The target is the peroxynitrite isomerase Rv2717c from Arabidopsis thaliana: MNQLQQLQNPGESPPVHPFVAPLSYLLGTWRGQGEGEYPTIPSFRYGEEIRFSHSGKPVIAYTQKTWKLESGAPMHAESGYFRPRPDGSIEVVIAQSTGLVEVQKGTYNVDEQSIKLKSDLVGNASKVKEISREFELVDGKLSYVVRMSTTTNPLQPHLKAILDKL

The starting binder is a nanobody: EVKLVESGGGLVQPGGSLRLSCAASGFTLSDYFSGWYRQTPGKQRDLVADISYGGITDYGDSVKGRFTISRDNTKNTVYLQMNSLKPEDTAVYYCAAPNYSPGAIGYWGQGTQVTVSS

Co-folded model of the target and the binder:
Amino acid sequence: MNQLQQLQNPGESPPVHPFVAPLSYLLGTWRGQGEGEYPTIPSFRYGEEIRFSHSGKPVIAYTQKTWKLESGAPMHAESGYFRPRPDGSIEVVIAQSTGLVEVQKGTYNVDEQSIKLKSDLVGNASKVKEISREFELVDGKLSYVVRMSTTTNPLQPHLKAILDKL
Amino acid sequence: EVKLVESGGGLVQPGGSLRLSCAASGFTLSDYFSGWYRQTPGKQRDLVADISYGGITDYGDSVKGRFTISRDNTKNTVYLQMNSLKPEDTAVYYCAAPNYSPGAIGYWGQGTQVTVSS
């Protein structure tokens, strides 16, 4: 067998890196709905699409967008990288379309199919102090909760969603 | 400094018209949803109309066909044209630039009173 015929060509899906493998259930595209609330804003609902992909490197690329359910008008977008390690630790870096940036650190649990993150850094923010993010796979659906604190409000739920894998 | 300043409220007879303006400073209004909410005493703020950064509009059911939202990006200002006004439209009208992003804080104006009565 020719070894050159086994080399990965541009555009092909490479093998999943061993650091990413425990989180392989995330890979793909997810779509569903969420809702938001906070003391300073009226409650709202949204459509959401999240995509997790990889290049064979020890990272998962993350992109996300939301839209108004009735009109389809774009609401929010963000992108970043999930960087898991073999010891169950994980770092996530996120750039939001607003210019806010997050460095999130935490743990993943393979048996629970969960990721729990707490911000180490929230940059380009004026009043936001902390953001936490929790992801969990329940009955084949991806769910998340985002919690937020500000200069005037303690850490409390802000966004939550449930998404189906496409 | 970020500010939203409403103007154009007042007293008007039923069937009349009024135009609200909301000037934004300290940020670019078209980078956000922006629009109008209204509140009567003892009730929550209800959406009246908003406009997306791309110009897609949305209206509360009770004002569809009577109210029109628009935005002038050169003046960094959002407008609400209110026609065929009814006594039920009496409220404090708030300009808002909500931010639907994680960790986001929306901006609200001080409010302007609209009173529709004989």
């Amino acid at each position: 067998m020719n070894q050159l015929q086994q080399l990965q060509n541009p555009g092909e899906s490479p093998p999943v890196h061993p650091f990413v493998a425990p989180l392989s259930y995330l890979l793909g595209t997810w779509r569903g709905q969420g809702e938001g609330e906070y003391p300073t804003i009226p409650s709202f609902r949204y459509g959401e699409e999240i995509r997790f992909s990889h290049s064979g490197k020890p990272v998962i690329a993350y992109t996300q967008k939301t839209w108004k359910l009735e009109s389809g008008a774009p609401m929010h977008a963000e992108s970043g990288y999930f960087r898991p390690r073999p010891d169950g630790s994980i770092e996530v870096v996120i750039a939001q379309s607003t210019g806010l940036v997050e460095v999130q650190k935490g743990t993943y649990n393979v048996d629970e199919q969960s990721i729990k993150l707490k911000s180490d850094l929230v940059g380009n923010a004026s009043k936001v102090k902390e953001i936490s993010r929790e992801f969990e796979l329940v009955d084949g659906k991806l769910s998340y909760v985002v919690r937020m604190s500000t200069t005037t409000n303690p850490l409390q739920p802000h966004l939550k969603a449930i998404l189906d894998k496409l | 400094e970020v500010k939203l300043v409403e103007s154009g409220g007042g007293l008007v007879q039923p069937g009349g018209s009024l135009r609200l303006s909301c000037a934004a400073s300290g940020f670019t209004l078209s980078d956000y949803f922006s629009g109008w909410y209204r509140q009567t005493p003892g009730k929550q703020r209800d959406l009246v109309a908003d406009i997306s950064y791309g110009g897609i509009t949305d209206y509360g059911d009770s004002v569809k066909g009577r109210f029109t939202i628009s935005r002038d990006n050169t003046k960094n200002t959002v407008y609400l044209q209110m026609n065929s006004l009814k006594p039920e439209d009496t409220a404090v009208y708030y300009c808002a630039a909500p931010n639907y992003s994680p960790g986001a804080i929306g901006y609200w104006g001080q409010g302007t009173q609209v009173t529709v009565s004989s």

The site is a set of target strands and their neighboring loops. The binder's CDR3 lies against the strands, with Tyr100, Ser101 and Pro102 meeting the target around Phe44, Met75, His76 and Gln96. Phe33 of CDR1 covers target Lys68 and Ala73 to Met75, while Asp50 and Asp58 of CDR2 form salt bridges to that lysine. Framework residues Tyr37 and Trp108 rest on target Pro42. Numbering runs sequentially along each chain and follows no antibody scheme. All structures and binding outcomes here are predicted, and none has been measured.

The first round makes Phe33Asp and Ile56Thr in the starting binder, and the calculation disfavors the pair. Asp33 trades broad aromatic packing for a salt bridge to target Lys68, while binder Asp58 loses its own bridge there. Thr56 gives up target Ala73. New contacts from framework Arg45 apparently cannot compensate, so the starting design remains the template, the best design so far on which each round builds.

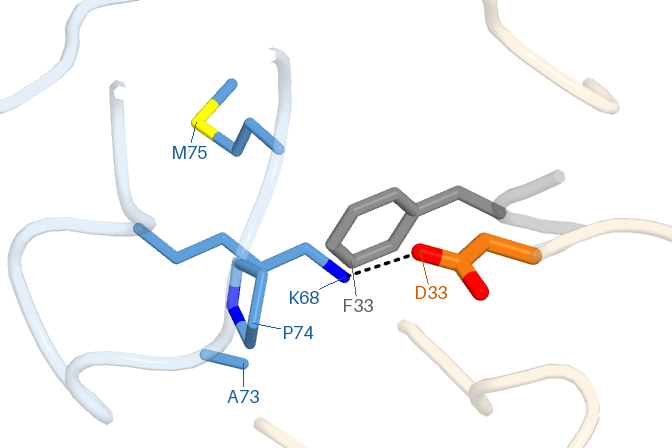
Phe33Asp is shown with the old side chain in gray, the new one in orange, and target Lys68, Ala73, Pro74 and Met75 in blue. The close-ups each come from a single predicted structure, whose polar contacts are dashed; the text goes by what most predictions agree on, which may be fewer bonds.

Ser101Lys, in round two, is also disfavored. The serine lies against target His76 and hydrogen-bonds to it, while its backbone bonds to target His158. With lysine, the binder has no reliable placement, perhaps because a long, charged side chain cannot fit so close to the strands.

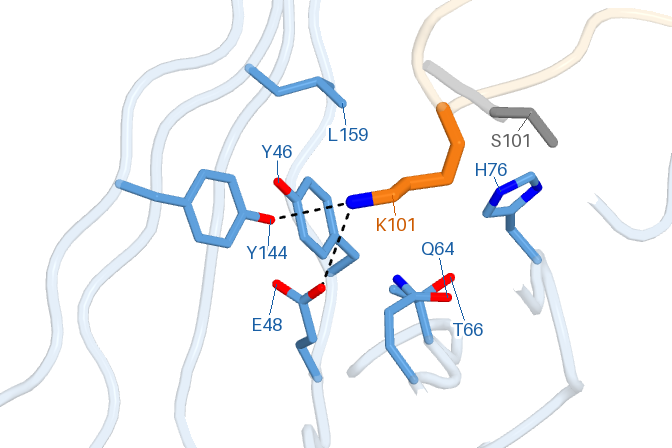
Ser101Lys is shown with target Gln64, Thr66, His76 and Leu159.

Round three combines Asp50Trp with Ser101Asn and is strongly disfavored. No dependable complex emerges. Tryptophan cannot keep the salt bridge to target Lys68, and asparagine may crowd target His76, but their effects cannot be separated.

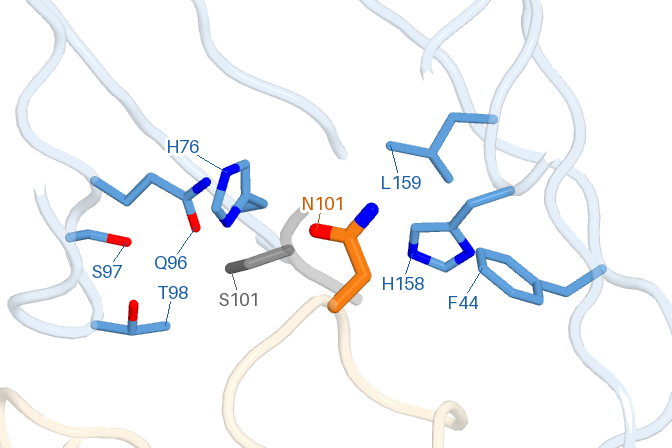
Ser101Asn appears among target His76, Gln96, His158 and Leu159.

The calculation strongly disfavors round four, Tyr100Gly with Ser101Gly. The ring that lay on target Phe44 and Met75 is gone, as is the hydroxyl bonded to target His76, and the docking becomes uncertain. Consecutive glycines may also leave the loop too flexible.

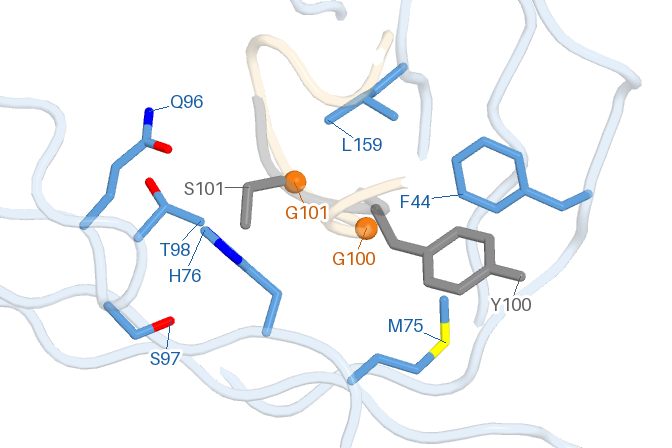
Tyr100Gly and Ser101Gly are drawn with target Phe44, Met75 and His76.

Round five, Pro102Phe alone, is heavily disfavored too. Proline nestles among target His76, Gln96, Arg133 and Leu159, with a backbone hydrogen bond to Gln96. The variant cannot be placed with confidence, which suggests that phenylalanine is too large for this recess.

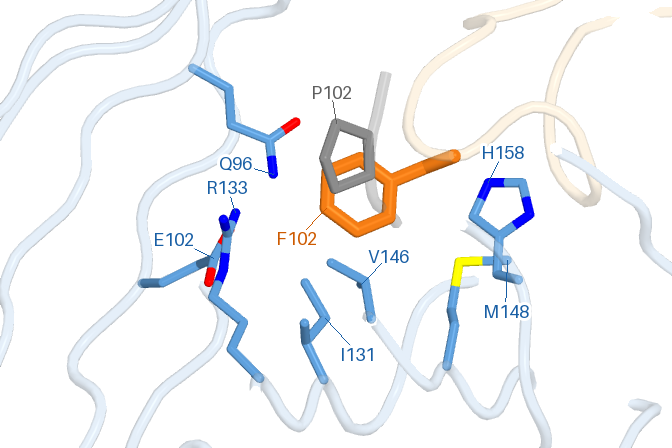
Pro102Phe is shown among target Gln96, Ile131, Arg133 and Val146.

Ser101His and Gly106Asp come together in round six and are disfavored, again without a trustworthy structure. Histidine may be too bulky for the serine's place beside target His76. Binder Gly106 has no stable contact to lose, although replacing it could alter the loop.

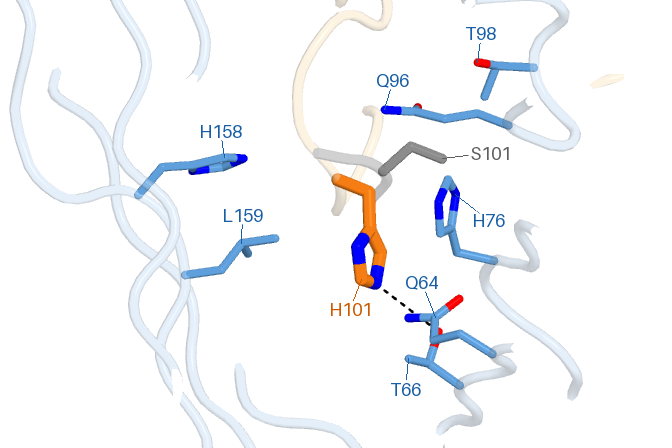
Ser101His appears with target His76, Gln96, Thr98 and His158.

Round seven makes Asn99Gln, which the calculation favors, and this becomes the template. Either amide only grazes target Thr98, while binder Ile105 shifts from target Lys127 to target Tyr38. The extra methylene may let CDR3 settle differently, but the contacts do not really explain the gain.

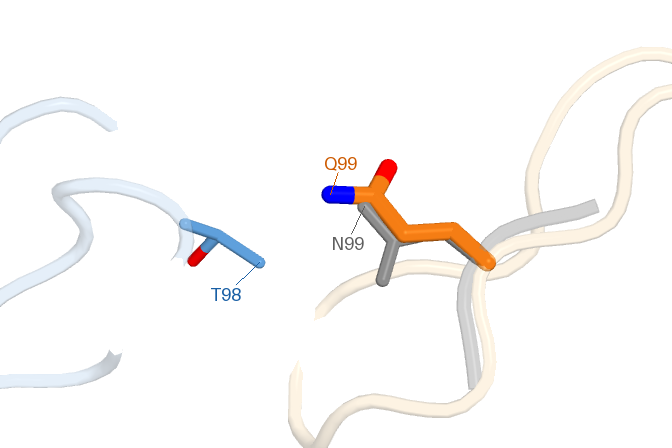
Asn99Gln is drawn beside target Thr98.

In round eight, Phe33Ile with Tyr100Leu is strongly disfavored. Both original rings lie against target Met75, with Phe33 also covering target Lys68 and Tyr100 reaching target Phe44. Their smaller, branched replacements yield no convincing complex, so hydrophobic character alone seems insufficient on this patch.

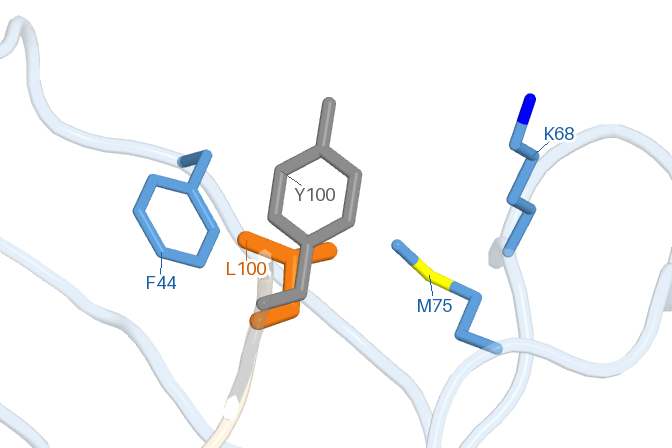
Tyr100Leu is shown with target Phe44, Lys68 and Met75.

The calculation is essentially indifferent to round nine, Gln99Gly with Ser101Gly, and the template stays. Gly101 loses the side-chain hydrogen bond to target His76, and Gly99 leaves target Thr98. Binder Tyr53 gains a bond to the backbone of target Pro74 as some nearby packing slips. The serine hydroxyl thus appears dispensable, at least in this combination.

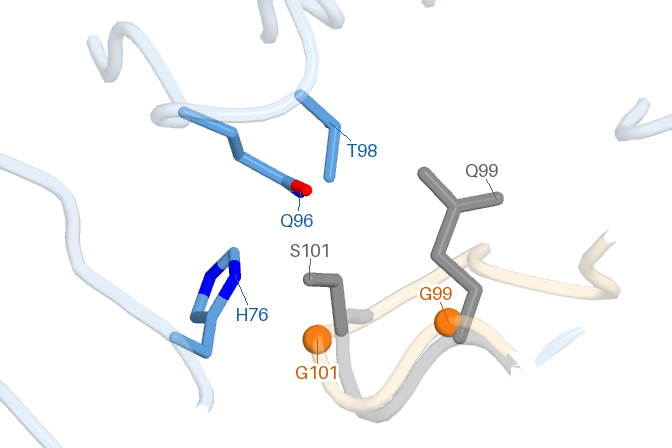
Gln99Gly and Ser101Gly appear with target His76, Gln96 and Thr98.

Round ten, Tyr100Leu with Ala104Ser, is disfavored. Leucine still reaches target Phe44 and Met75, and Ser104 only skims the target, as alanine did. However, binder Ser101 loses its hydrogen bond to target His76, and a new salt bridge from binder Lys64 to target Glu70 comes with binder Asp61 close to that same acid. Leucine may support the loop less well than a flat ring, though Ser104 could share the blame.

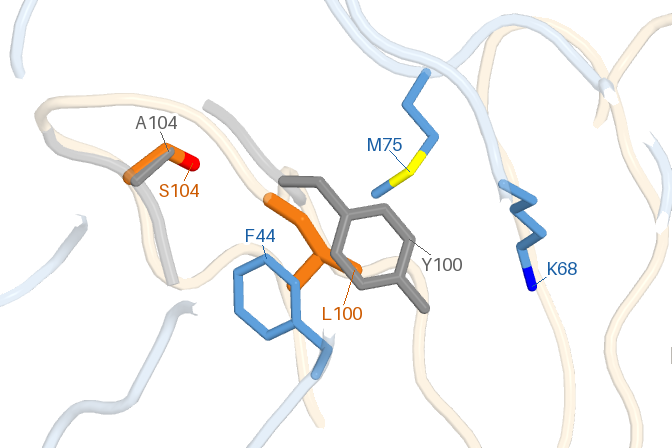
The Tyr100Leu and Ala104Ser variant is shown with target Phe44, Lys68 and Met75.

Ser101Pro, the only substitution in round eleven, is strongly disfavored, and the binder's position becomes uncertain. Proline cannot keep the side-chain bond to target His76, but round nine tolerates that loss. The likelier trouble is its ring, which adds bulk and restricts the backbone just ahead of binder Pro102.

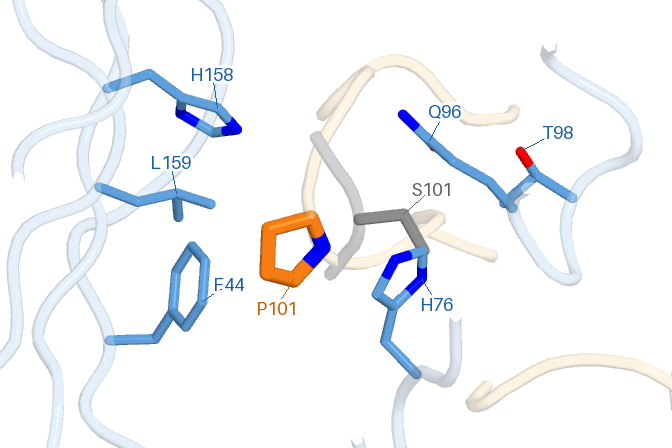
Ser101Pro is drawn among target His76, Gln96, His158 and Leu159.

Round twelve tries Ile105Arg, and the calculation disfavors it. Isoleucine lies on target Tyr38 and Ile41, whereas arginine sits against target Lys127, bringing positive charges together. Binder Asp58 also loses its bridge to target Lys68. Exchanging nonpolar packing for repulsion plausibly accounts for the result.

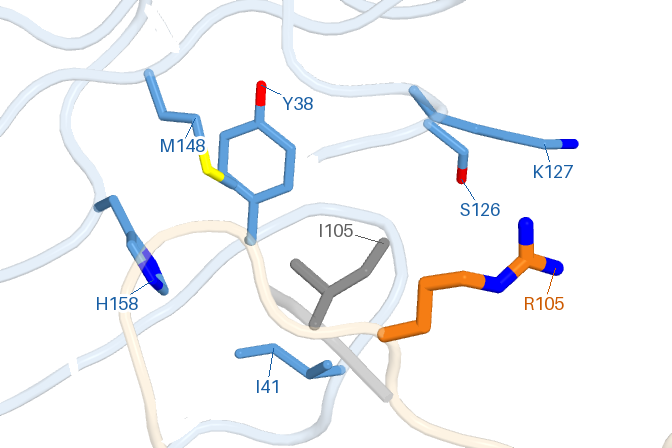
Ile105Arg appears with target Tyr38, Ile41 and Lys127.

Ser101Gly with Ala104Gly, in round thirteen, is favored, and both enter the template. The glycines touch the target only lightly, but between them binder Pro102 gains packing with target Val146 while losing it with target Gln96, and the backbone of binder Gly103 bonds to target His158. The trimmed loop may seat itself better, although neither substitution can be credited alone.

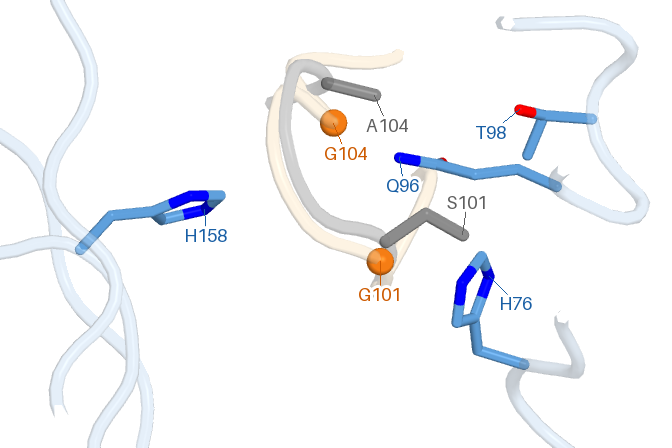
Ser101Gly and Ala104Gly are shown with target His76, Gln96, Thr98 and His158.

Round fourteen pairs Phe33Asp with Gln99His and is disfavored. His99 makes fuller contact with target Thr98, but the pattern of round one returns: Asp33 bridges to target Lys68, binder Asp58 lets go, and the ring's packing disappears. Both rounds include another substitution, yet the repetition suggests that an extra acid merely competes for the lysine.

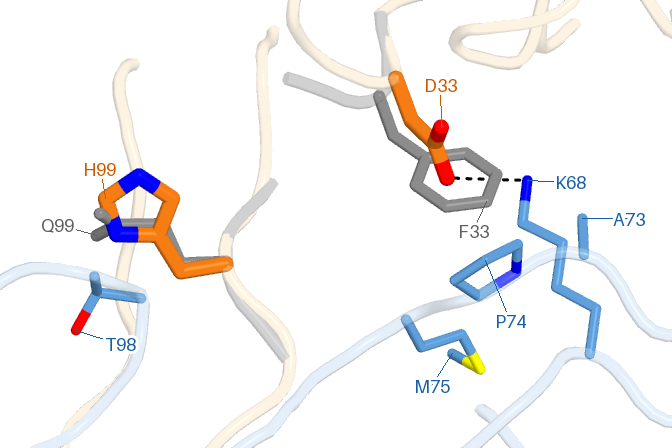
Phe33Asp and Gln99His are drawn with target Lys68, Ala73, Pro74, Met75 and Thr98.

The calculation strongly disfavors Gln99Ser with Tyr100Val in round fifteen. Ser99 still brushes target Thr98 and Val100 still meets target Phe44 and Met75, though binder Phe33 loses target Ala73. A short, beta-branched valine may fill the tyrosine's space poorly, but the contacts do not account for so large a drop.

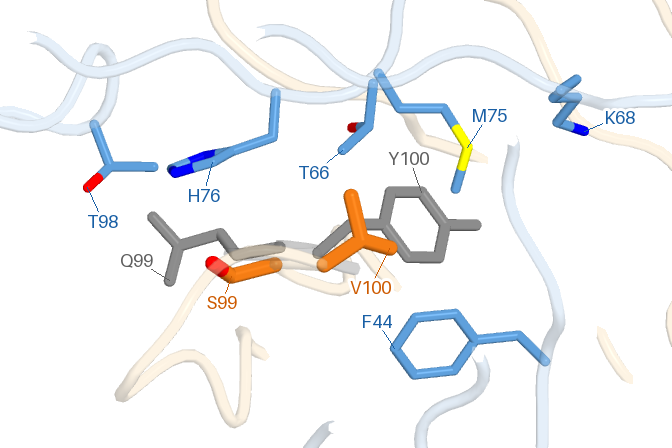
Gln99Ser and Tyr100Val appear with target Phe44, Met75, His76 and Thr98.

Round sixteen brings Pro98Ile and the reversion Gly104Ala, and the pair is favored and carried forward. Ile98 lightly touches target Ile41 and Pro42, where proline made no lasting contact, and Ala104 stays peripheral. The backbone of binder Tyr100 now bonds to target His76, binder Gly101 takes over the bond to target His158 from Gly103, and binder Tyr53 settles on target Met75. Removing the proline may free the loop to align, though the alanine could contribute.

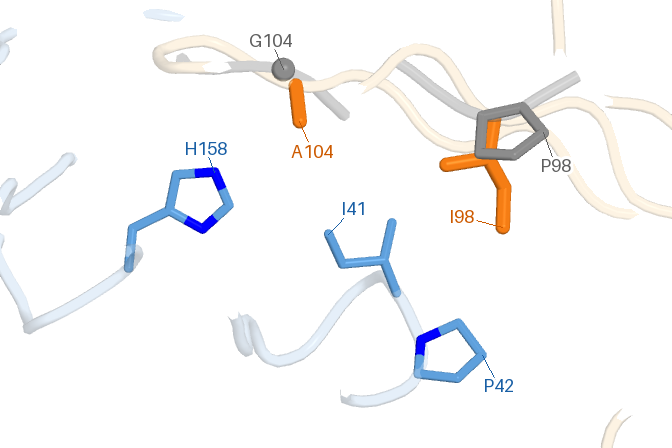
Pro98Ile and Gly104Ala are shown with target Ile41, Pro42 and His158.

Pro102Thr, in round seventeen, is neither clearly favored nor disfavored, so the template keeps proline. Threonine retains the backbone bond to target Gln96 and packing with target Ile131, and exchanges the remaining packing for hydrogen bonds to target Glu78 and Arg133. Binder Asp58 moves from target Lys68 to target Ser71, and binder Gly101 loses its backbone bond. The gains and losses seem roughly to cancel.

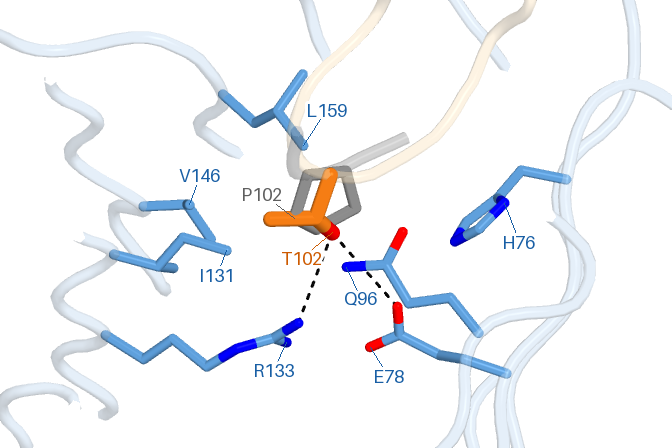
Pro102Thr is drawn among target Glu78, Gln96, Ile131 and Arg133.

The best design is the one from round sixteen, strongly favored over the start by the calculation and with a confidently predicted interface. It carries Pro98Ile, Asn99Gln and Ser101Gly: EVKLVESGGGLVQPGGSLRLSCAASGFTLSDYFSGWYRQTPGKQRDLVADISYGGITDYGDSVKGRFTISRDNTKNTVYLQMNSLKPEDTAVYYCAAIQYGPGAIGYWGQGTQVTVSS

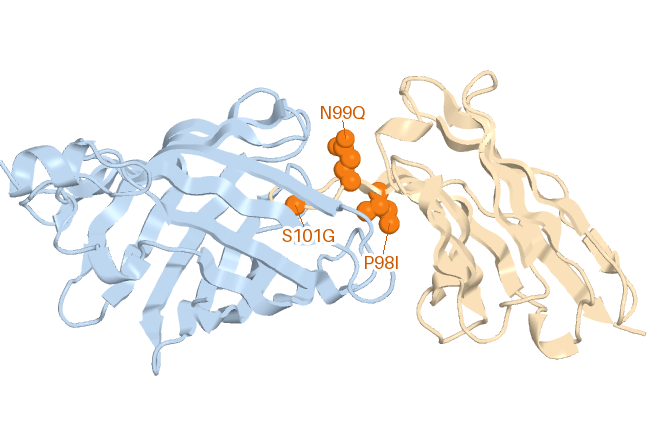
The final complex is shown with the target in pale blue, the binder in pale orange and the side chains that differ from the start as orange spheres.

Against this target, the predictions favor a compact CDR3 tip whose backbone hydrogen-bonds to target His76, Gln96 and His158. Binder position 101 is best kept small, as glycine or serine. Lysine and proline are each disfavored there, as are the pairs containing asparagine or histidine. Position 102 suits proline, or about equally threonine, but not the bulk of phenylalanine. At the base of the loop, glutamine is preferred to asparagine at 99, and isoleucine at 98 is favored together with alanine at 104, possibly through loop shape.

Around that tip, the predictions favor keeping binder Phe33 and Tyr100 aromatic over target Met75 and its neighbors, although every replacement of them came with a second substitution. The best design also keeps binder Asp50 and Asp58 at target Lys68, binder Tyr53 on target Met75, and the framework's Tyr37 and Trp108, which were never varied, on target Pro42. The changes to avoid, as modelled, are crowding the CDR3 tip, trading the rings at 33 and 100 for smaller or acidic side chains, and placing a positive charge at binder position 105 beside target Lys127.